# Fitting a helical minibinder to a GNAT acetyltransferase

A leucine sits on a strand in the middle of this site, a greasy side chain with an arginine to one side and a loop rich in alanine to the other. It belongs to our target, an acetyltransferase (GNAT) family protein from Micrococcaceae.

Target sequence: MTGSPIAADRDGIRYLSGAIAAADDVRALYDAVGWSAYTEDMDTLMGGLQGSATVVTAFDGGRLVGLARVVSDGHTIAYLQDILVDPGHQRRGIASELLRRVFARFGHVRQHVLLTDTEERQRAFYEAHGFRESRDVEGDELRAFVRVQSRDG

Starting minibinder, 91 residues: DEEELVALLAAALNAFEAAVGASDVEELEDLLRKMKDAMVDYLVQLEEYMDENGVSDATQRRRLQAVQKPFEEVLDVIKERIEEAKEEAEQ

The predicted pose of the binder on its target:
Amino acid sequence: MTGSPIAADRDGIRYLSGAIAAADDVRALYDAVGWSAYTEDMDTLMGGLQGSATVVTAFDGGRLVGLARVVSDGHTIAYLQDILVDPGHQRRGIASELLRRVFARFGHVRQHVLLTDTEERQRAFYEAHGFRESRDVEGDELRAFVRVQSRDG
Amino acid sequence: DEEELVALLAAALNAFEAAVGASDVEELEDLLRKMKDAMVDYLVQLEEYMDENGVSDATQRRRLQAVQKPFEEVLDVIKERIEEAKEEAEQ
Repeated sequence: MTGSPIAADRDGIRYLSGAIAAADDVRALYDAVGWSAYTEDMDTLMGGLQGSATVVTAFDGGRLVGLARVVSDGHTIAYLQDILVDPGHQRRGIASELLRRVFARFGHVRQHVLLTDTEERQRAFYEAHGFRESRDVEGDELRAFVRVQSRDG
Repeated sequence: DEEELVALLAAALNAFEAAVGASDVEELEDLLRKMKDAMVDYLVQLEEYMDENGVSDATQRRRLQAVQKPFEEVLDVIKERIEEAKEEAEQ
């Protein structure tokens, strides 16, 4: 079959919304993207995943290659805390599919919110999916305030 | 559904038996990979089935995790055998 580029011939990036991967697979994924600060305390990370309203995982065969999670009250706000894709699987549409799936059941929720780093690539990604920076929201400009506990003084 | 779950359980038991008897690291790693592949495939099919039948998200989560847990326990045994086999190969 000579299909469309990349996505049509992807065998088997499979997505799950109800199952959370084993701790060692989660550790491997977070470490592979360079988020090892999160894996220093796996109990906290796994507790966060278990407490999230939705966790979507992406698998290539049995290998965990992507994850996104949303924290929400189910009614008024949905906060995207993590979205990550294994470096060897990037540029295959996995992050876009994770984002779509992780917010799929929150279409009735008014606020969809996230924080990300300052790389232009991140800005372009989220703007392509309908997000705007808080001060760019027409008619409803907002400020974000952040307090970082525990580490740096 | 039931026939697919039974097939997955049989595959898990076969993989467990093979892991207990195997000493070759490469063979054990192949068994681990095949079992993980089968588990993910089954979970995806089960989730699709539940979606098609209107099962609530909360119930889907519980059922998927209940199926996943015993298979992850078998995978843990295989991982332990892999570590034992690697130690034996270093001697």

The binder's second helix lies across target Arg14, Leu16 and Phe59, while its third follows the target loop from Gly18 to Ala22. Every structure here is a prediction, and every outcome is computed from those structures rather than measured. Each mutant is built on the current lead, the best design so far, and compared with it.

## Helix 2 and the neighboring loops

Problem: What happens with asparagine in place of Asp37 and aspartate in place of Glu47?

Solution: The mutant is predicted to bind worse and is dropped. Asn37 keeps a hydrogen bond to the backbone of target Gly62 but no longer rests against Gly61. Asp47 still bonds to the target backbone at Ser17 but loses Gly18, perhaps because it is shorter. Helix 3 gains contacts, and either edit could be behind the decline.

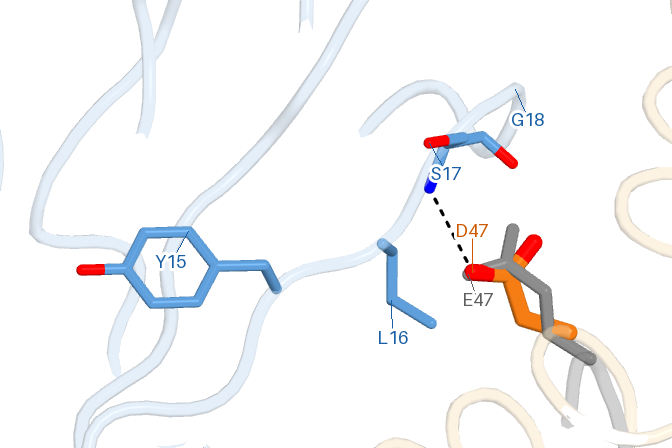
Aspartate (orange) in place of Glu47 (gray), with target Tyr15, Leu16, Ser17 and Gly18 in blue. Throughout, dashed lines are the polar contacts of just the one model drawn; only those that persist from model to model count as bonds in the text.

Problem: How does isoleucine in place of Leu43 fare?

Solution: It scores far below the current lead. Leu43 lies against target Leu16, whereas the mutant cannot be placed reliably on the target. Isoleucine is the same size but branches closer to the backbone, which may suit this helical contact poorly.

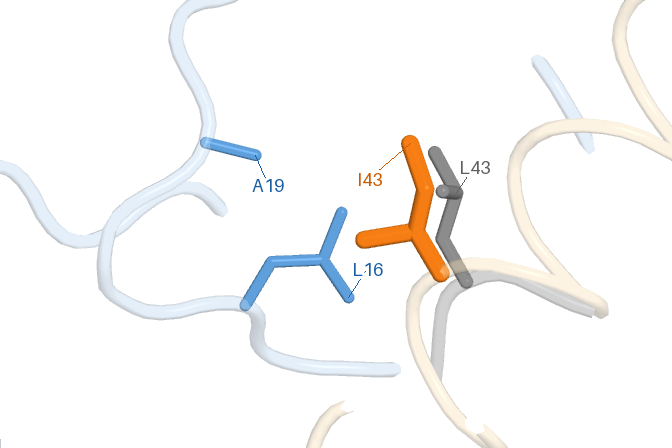
Isoleucine in place of Leu43, near target Leu16 and Ala19.

Problem: What about leucine in place of Met50 and glutamate in place of Gln68?

Solution: Predicted binding is about the same, so neither edit is kept. Position 50 has no lasting contact in either form. Glu68 retains the backbone hydrogen bond to target Ile20, adds one to Ala21 and touches Ala19. Extra contacts do not automatically improve a design.

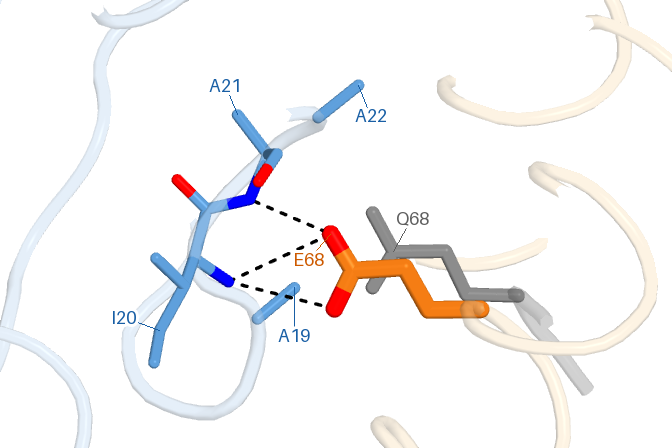
Glutamate in place of Gln68, along target Ala19 to Ala22.

## The face of the target's strands

Problem: What follows from glutamine in place of Lys36 and proline in place of Val40?

Solution: By the model, this mutant is far less likely to bind, and no dependable complex emerges. In the current lead, Lys36 forms a salt bridge with target Asp25 and Val40 leans on target Phe59. Glutamine removes the charge and proline tends to disrupt helices, so both may contribute.

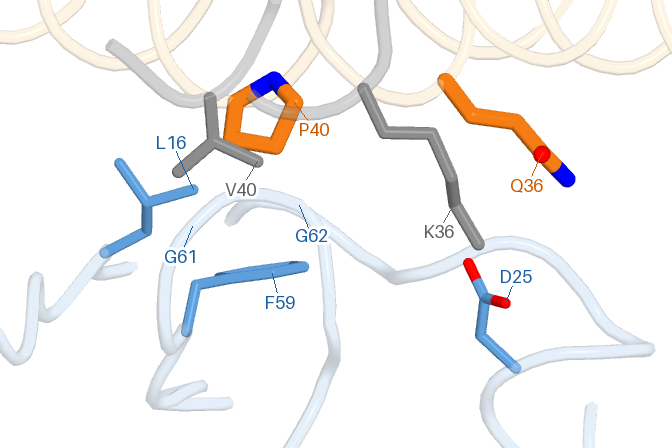
Proline in place of Val40 and glutamine in place of Lys36, with target Asp25, Phe59 and Gly62.

Problem: What does glutamine in place of Val44 do?

Solution: The modelled interaction gets weaker, and valine stays. Val44 touches both Arg14 and Leu16 on the target, but Gln44 keeps only Arg14. A polar amide is probably a poorer neighbor for leucine, and a new salt bridge from binder Asp37 to target Arg14 does not make up the difference.

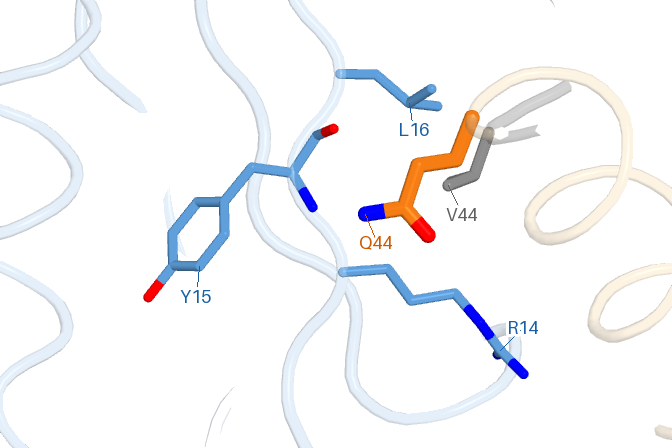
Glutamine in place of Val44, beside target Arg14, Tyr15 and Leu16.

Problem: And asparagine in place of Val40?

Solution: This edit is predicted to impair binding severely, leaving no trustworthy placement on the target. Asparagine is close to valine in size but polar, which suggests that the ring of target Phe59 needs a hydrophobic partner.

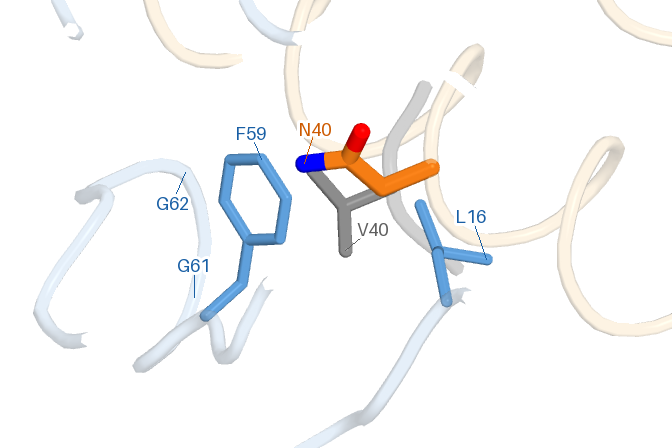
Asparagine in place of Val40, with target Leu16, Phe59, Gly61 and Gly62.

## The glycine and alanine loops

Problem: What comes of valine in place of Asp37 and phenylalanine in place of Glu72?

Solution: The mutant is predicted to bind better and becomes the current lead. Val37 gives up the backbone hydrogen bond to target Gly62 but stays against Gly61. Phe72 settles onto target Ala22, which glutamate only grazed. Nonpolar side chains plausibly suit these small loop residues, though neither edit is tested alone.

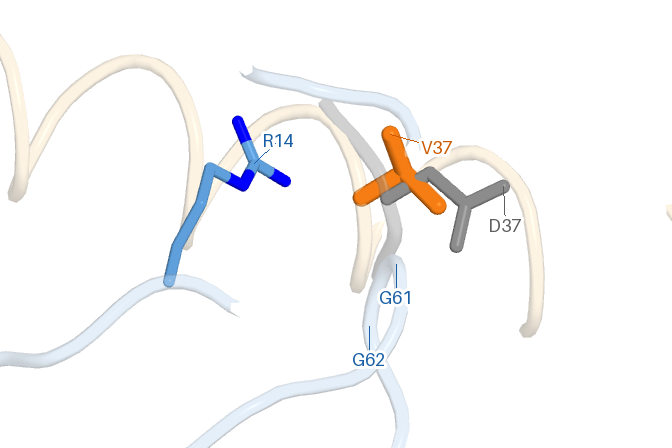
Valine in place of Asp37, near target Arg14, Gly61 and Gly62.

Problem: How do lysine in place of Val40 and threonine in place of Arg61 compare?

Solution: They score far below the current lead, with no convincing bound arrangement. Val40 had nestled against target Arg14 and Phe59, while Arg61 touched target Gly18 and bonded to the backbone of Leu49, Gln50 and Ser52. Lysine brings positive charge near an arginine, and threonine is probably too short to span those backbone groups. Either could be responsible.

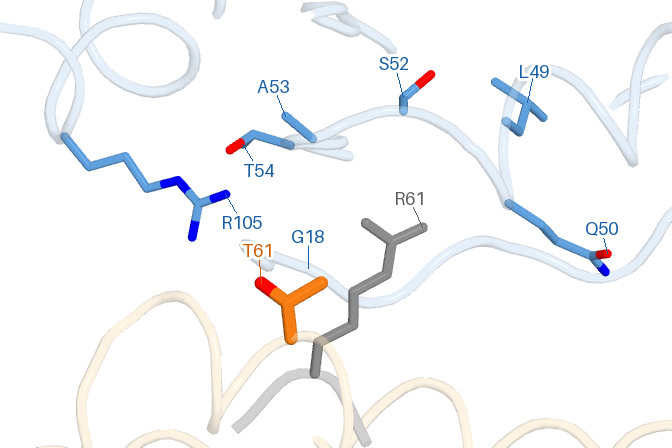
Threonine in place of Arg61, with target Gly18, Leu49, Gln50 and Ser52.

## The charged rim

Problem: What is the effect of glutamate in place of Lys36?

Solution: Binding is predicted to be worse, so lysine stays. The salt bridge to target Asp25 disappears, as expected when like charges meet, and Glu36 only brushes target Gly62. Binder Lys79 also loses its bridge to target Asp24.

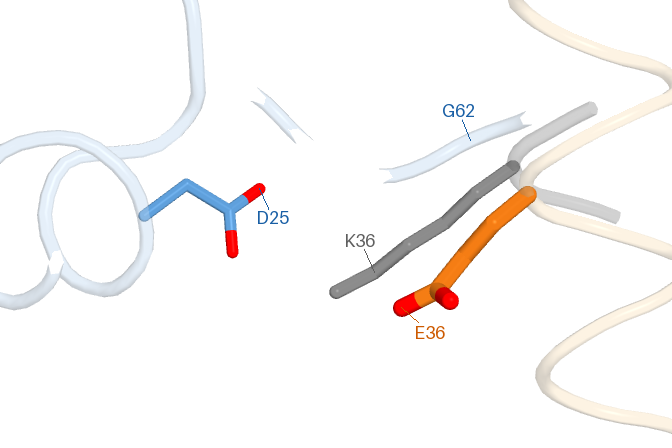
Glutamate in place of Lys36, beside target Asp25 and Gly62.

Problem: What does glutamate in place of Asp41 bring?

Solution: The modelled interaction is essentially unchanged, and the current lead stands. The longer acid loses contact with target Arg10 but preserves the salt bridge to Arg14, which may be this position's main job.

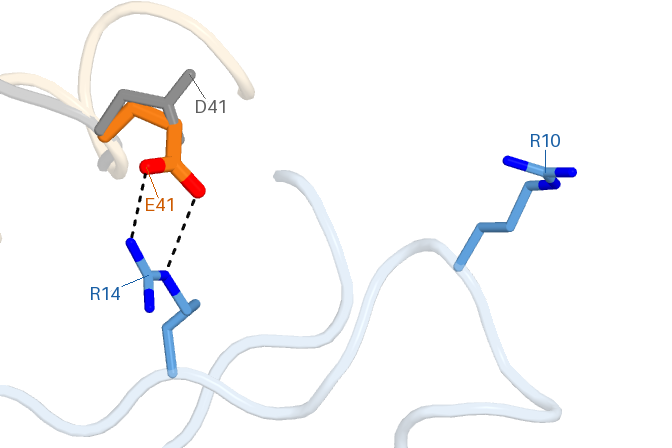
Glutamate in place of Asp41, with target Arg10 and Arg14.

Problem: How about histidine in place of Gln65 and arginine in place of Lys79?

Solution: The pair is predicted to impair binding and is set aside. His65 keeps the hydrogen bond to the backbone of target Gly18 but loses the one to Gln50. Arg79 merely skims target Asp24 and Asp25, without lysine's salt bridge to Asp24. Similar chemistry does not guarantee the same geometry.

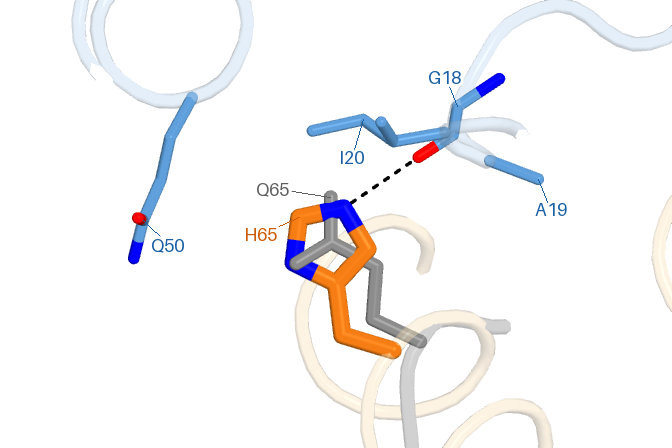
Histidine in place of Gln65, near target Gly18, Ala19, Ile20 and Gln50.

Problem: What if glutamate in place of Asp41 comes with lysine in place of Gln60?

Solution: The mutant scores about level with the current lead and is not adopted. Glu41 again pairs with target Arg14. Position 60 goes from no consistent contact to a glancing one with target Ser17, apparently too little to matter.

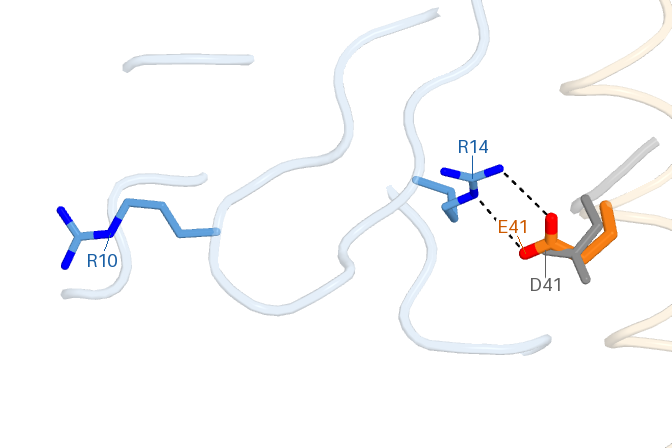
Glutamate in place of Asp41, alongside target Arg10 and Arg14.

Problem: What happens with tryptophan in place of Asp41 and phenylalanine in place of Gln68?

Solution: The modelled interaction gets much weaker. Trp41 touches target Pro5 and cannot form the salt bridge to Arg14, while Phe68 loses glutamine's hold on target Ala19 and Ile20. The binder shifts, separating its Asp57 from target Arg105. The original polar side chains may help keep the helices aligned.

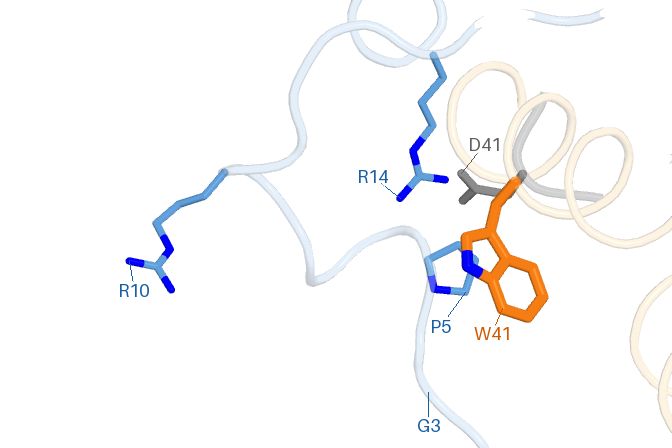
Tryptophan in place of Asp41, with target Gly3, Pro5, Arg10 and Arg14.

## Around target Leu16

Problem: How does glutamine in place of Glu47 fare?

Solution: It is predicted to improve binding and joins the current lead. Gln47 still lies against target Leu16 and bonds to the Ser17 backbone, but trades a bond to that serine's side chain for one to the Tyr15 backbone. An amide can both donate and accept hydrogen bonds, which probably suits exposed strand backbone better than either glutamate or aspartate does.

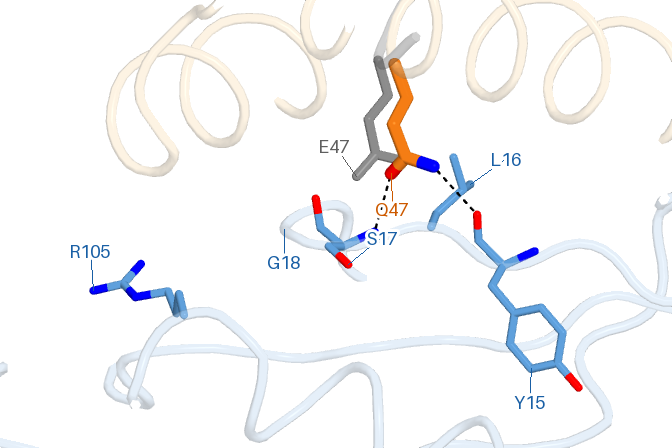
Glutamine in place of Glu47, along target Tyr15 to Gly18.

Problem: What about phenylalanine in place of Leu43?

Solution: The model rates this mutant less likely to bind, so leucine stays. Both side chains meet target Leu16, and the contacts do not explain the difference. Together with the isoleucine result, this suggests that shape matters here as well as hydrophobicity.

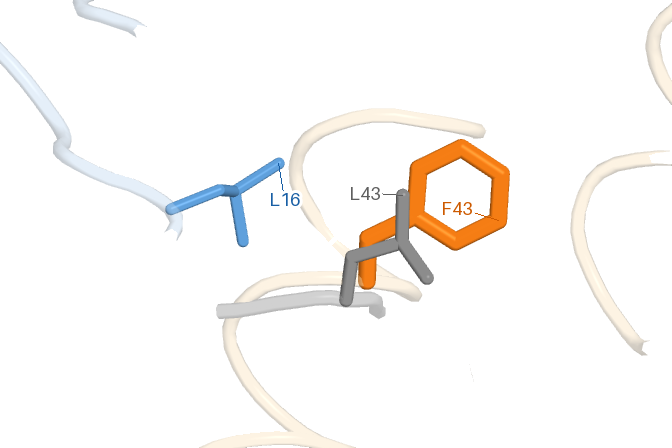
Phenylalanine in place of Leu43, next to target Leu16.

## The flanks of the interface

Problem: What results from isoleucine in place of Ala38 and glutamate in place of Asp41?

Solution: The modelled interaction gets stronger, and both edits are carried forward. Glu41 maintains the salt bridge to target Arg14, which binder Val40 now touches too. Position 38 makes no stable target contact before or after. Glu41 alone was neutral in an earlier lead, so Ile38 may act indirectly, perhaps through packing within the binder, but no mutant isolates it.

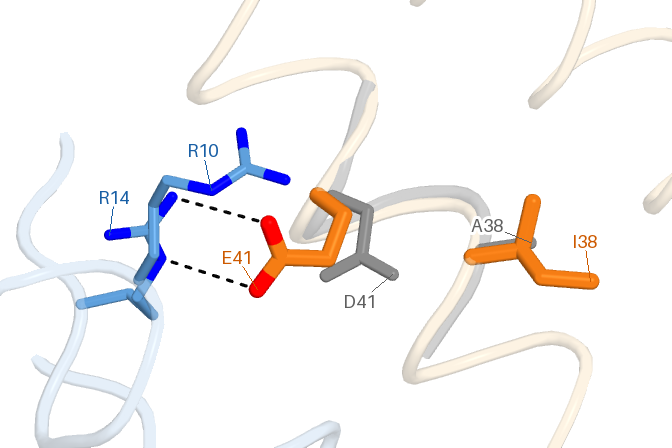
Glutamate in place of Asp41 and isoleucine in place of Ala38, with target Arg10 and Arg14.

Problem: What do histidine in place of Lys36 and leucine in place of Phe72 do?

Solution: The mutant scores below the current lead and is dropped. His36 stays against target Gly62 but lacks the salt bridge to Asp25. Leu72 hardly reaches target Ala22, where phenylalanine covered both Ala21 and Ala22. Lost charge and lost surface are both plausible causes.

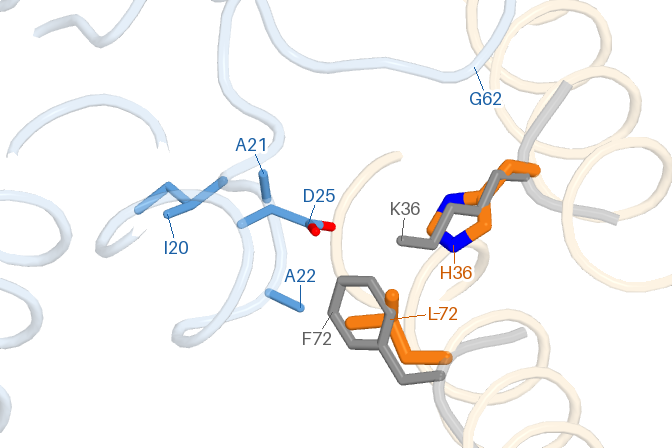
Histidine in place of Lys36 and leucine in place of Phe72, with target Ala21, Ala22, Asp25 and Gly62.

## What this target wants from a binder

The best design carries Val37, Ile38, Glu41, Gln47 and Phe72. It is predicted to bind far better than the start, with a confidently modelled interface.

Final sequence: DEEELVALLAAALNAFEAAVGASDVEELEDLLRKMKVIMVEYLVQLQEYMDENGVSDATQRRRLQAVQKPFFEVLDVIKERIEEAKEEAEQ

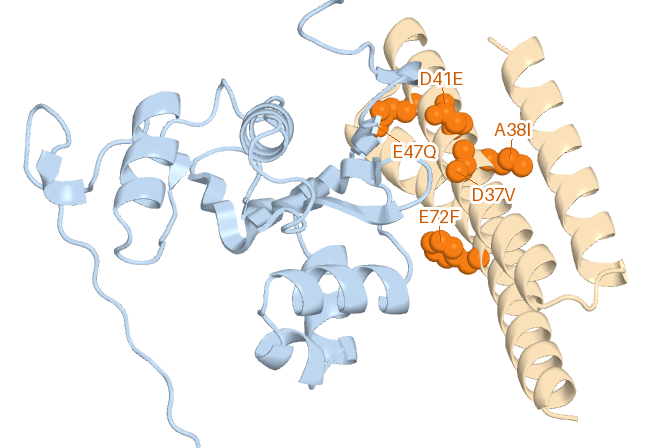
The final complex, with the target in pale blue, the binder in pale orange and side chains that differ from the start as orange spheres.

On binder helix 2, the predictions favor a hydrophobic center of Val40, Leu43 and Val44, covering target Phe59, Leu16 and Arg14. Around it, they favor lysine at 36 for target Asp25, an acid at 41 for target Arg14, and glutamine at 47 for the strand's backbone.

On helix 3, the favored design keeps Arg61, Gln65 and Gln68, long polar side chains that bond to target backbone, along with Asp57 opposite target Arg105. Leu64 and Phe72 cover the target's loop alanines. The predicted gains support Phe72 together with Val37, and Ile38 together with Glu41.

The predictions argue against polar residues at binder positions 40 and 44, reshaping Leu43, and giving up the positive charge at 36. On the less direct evidence of paired edits, they also discourage proline within helix 2, a short side chain at 61, and bulky aromatics at 41 and 68.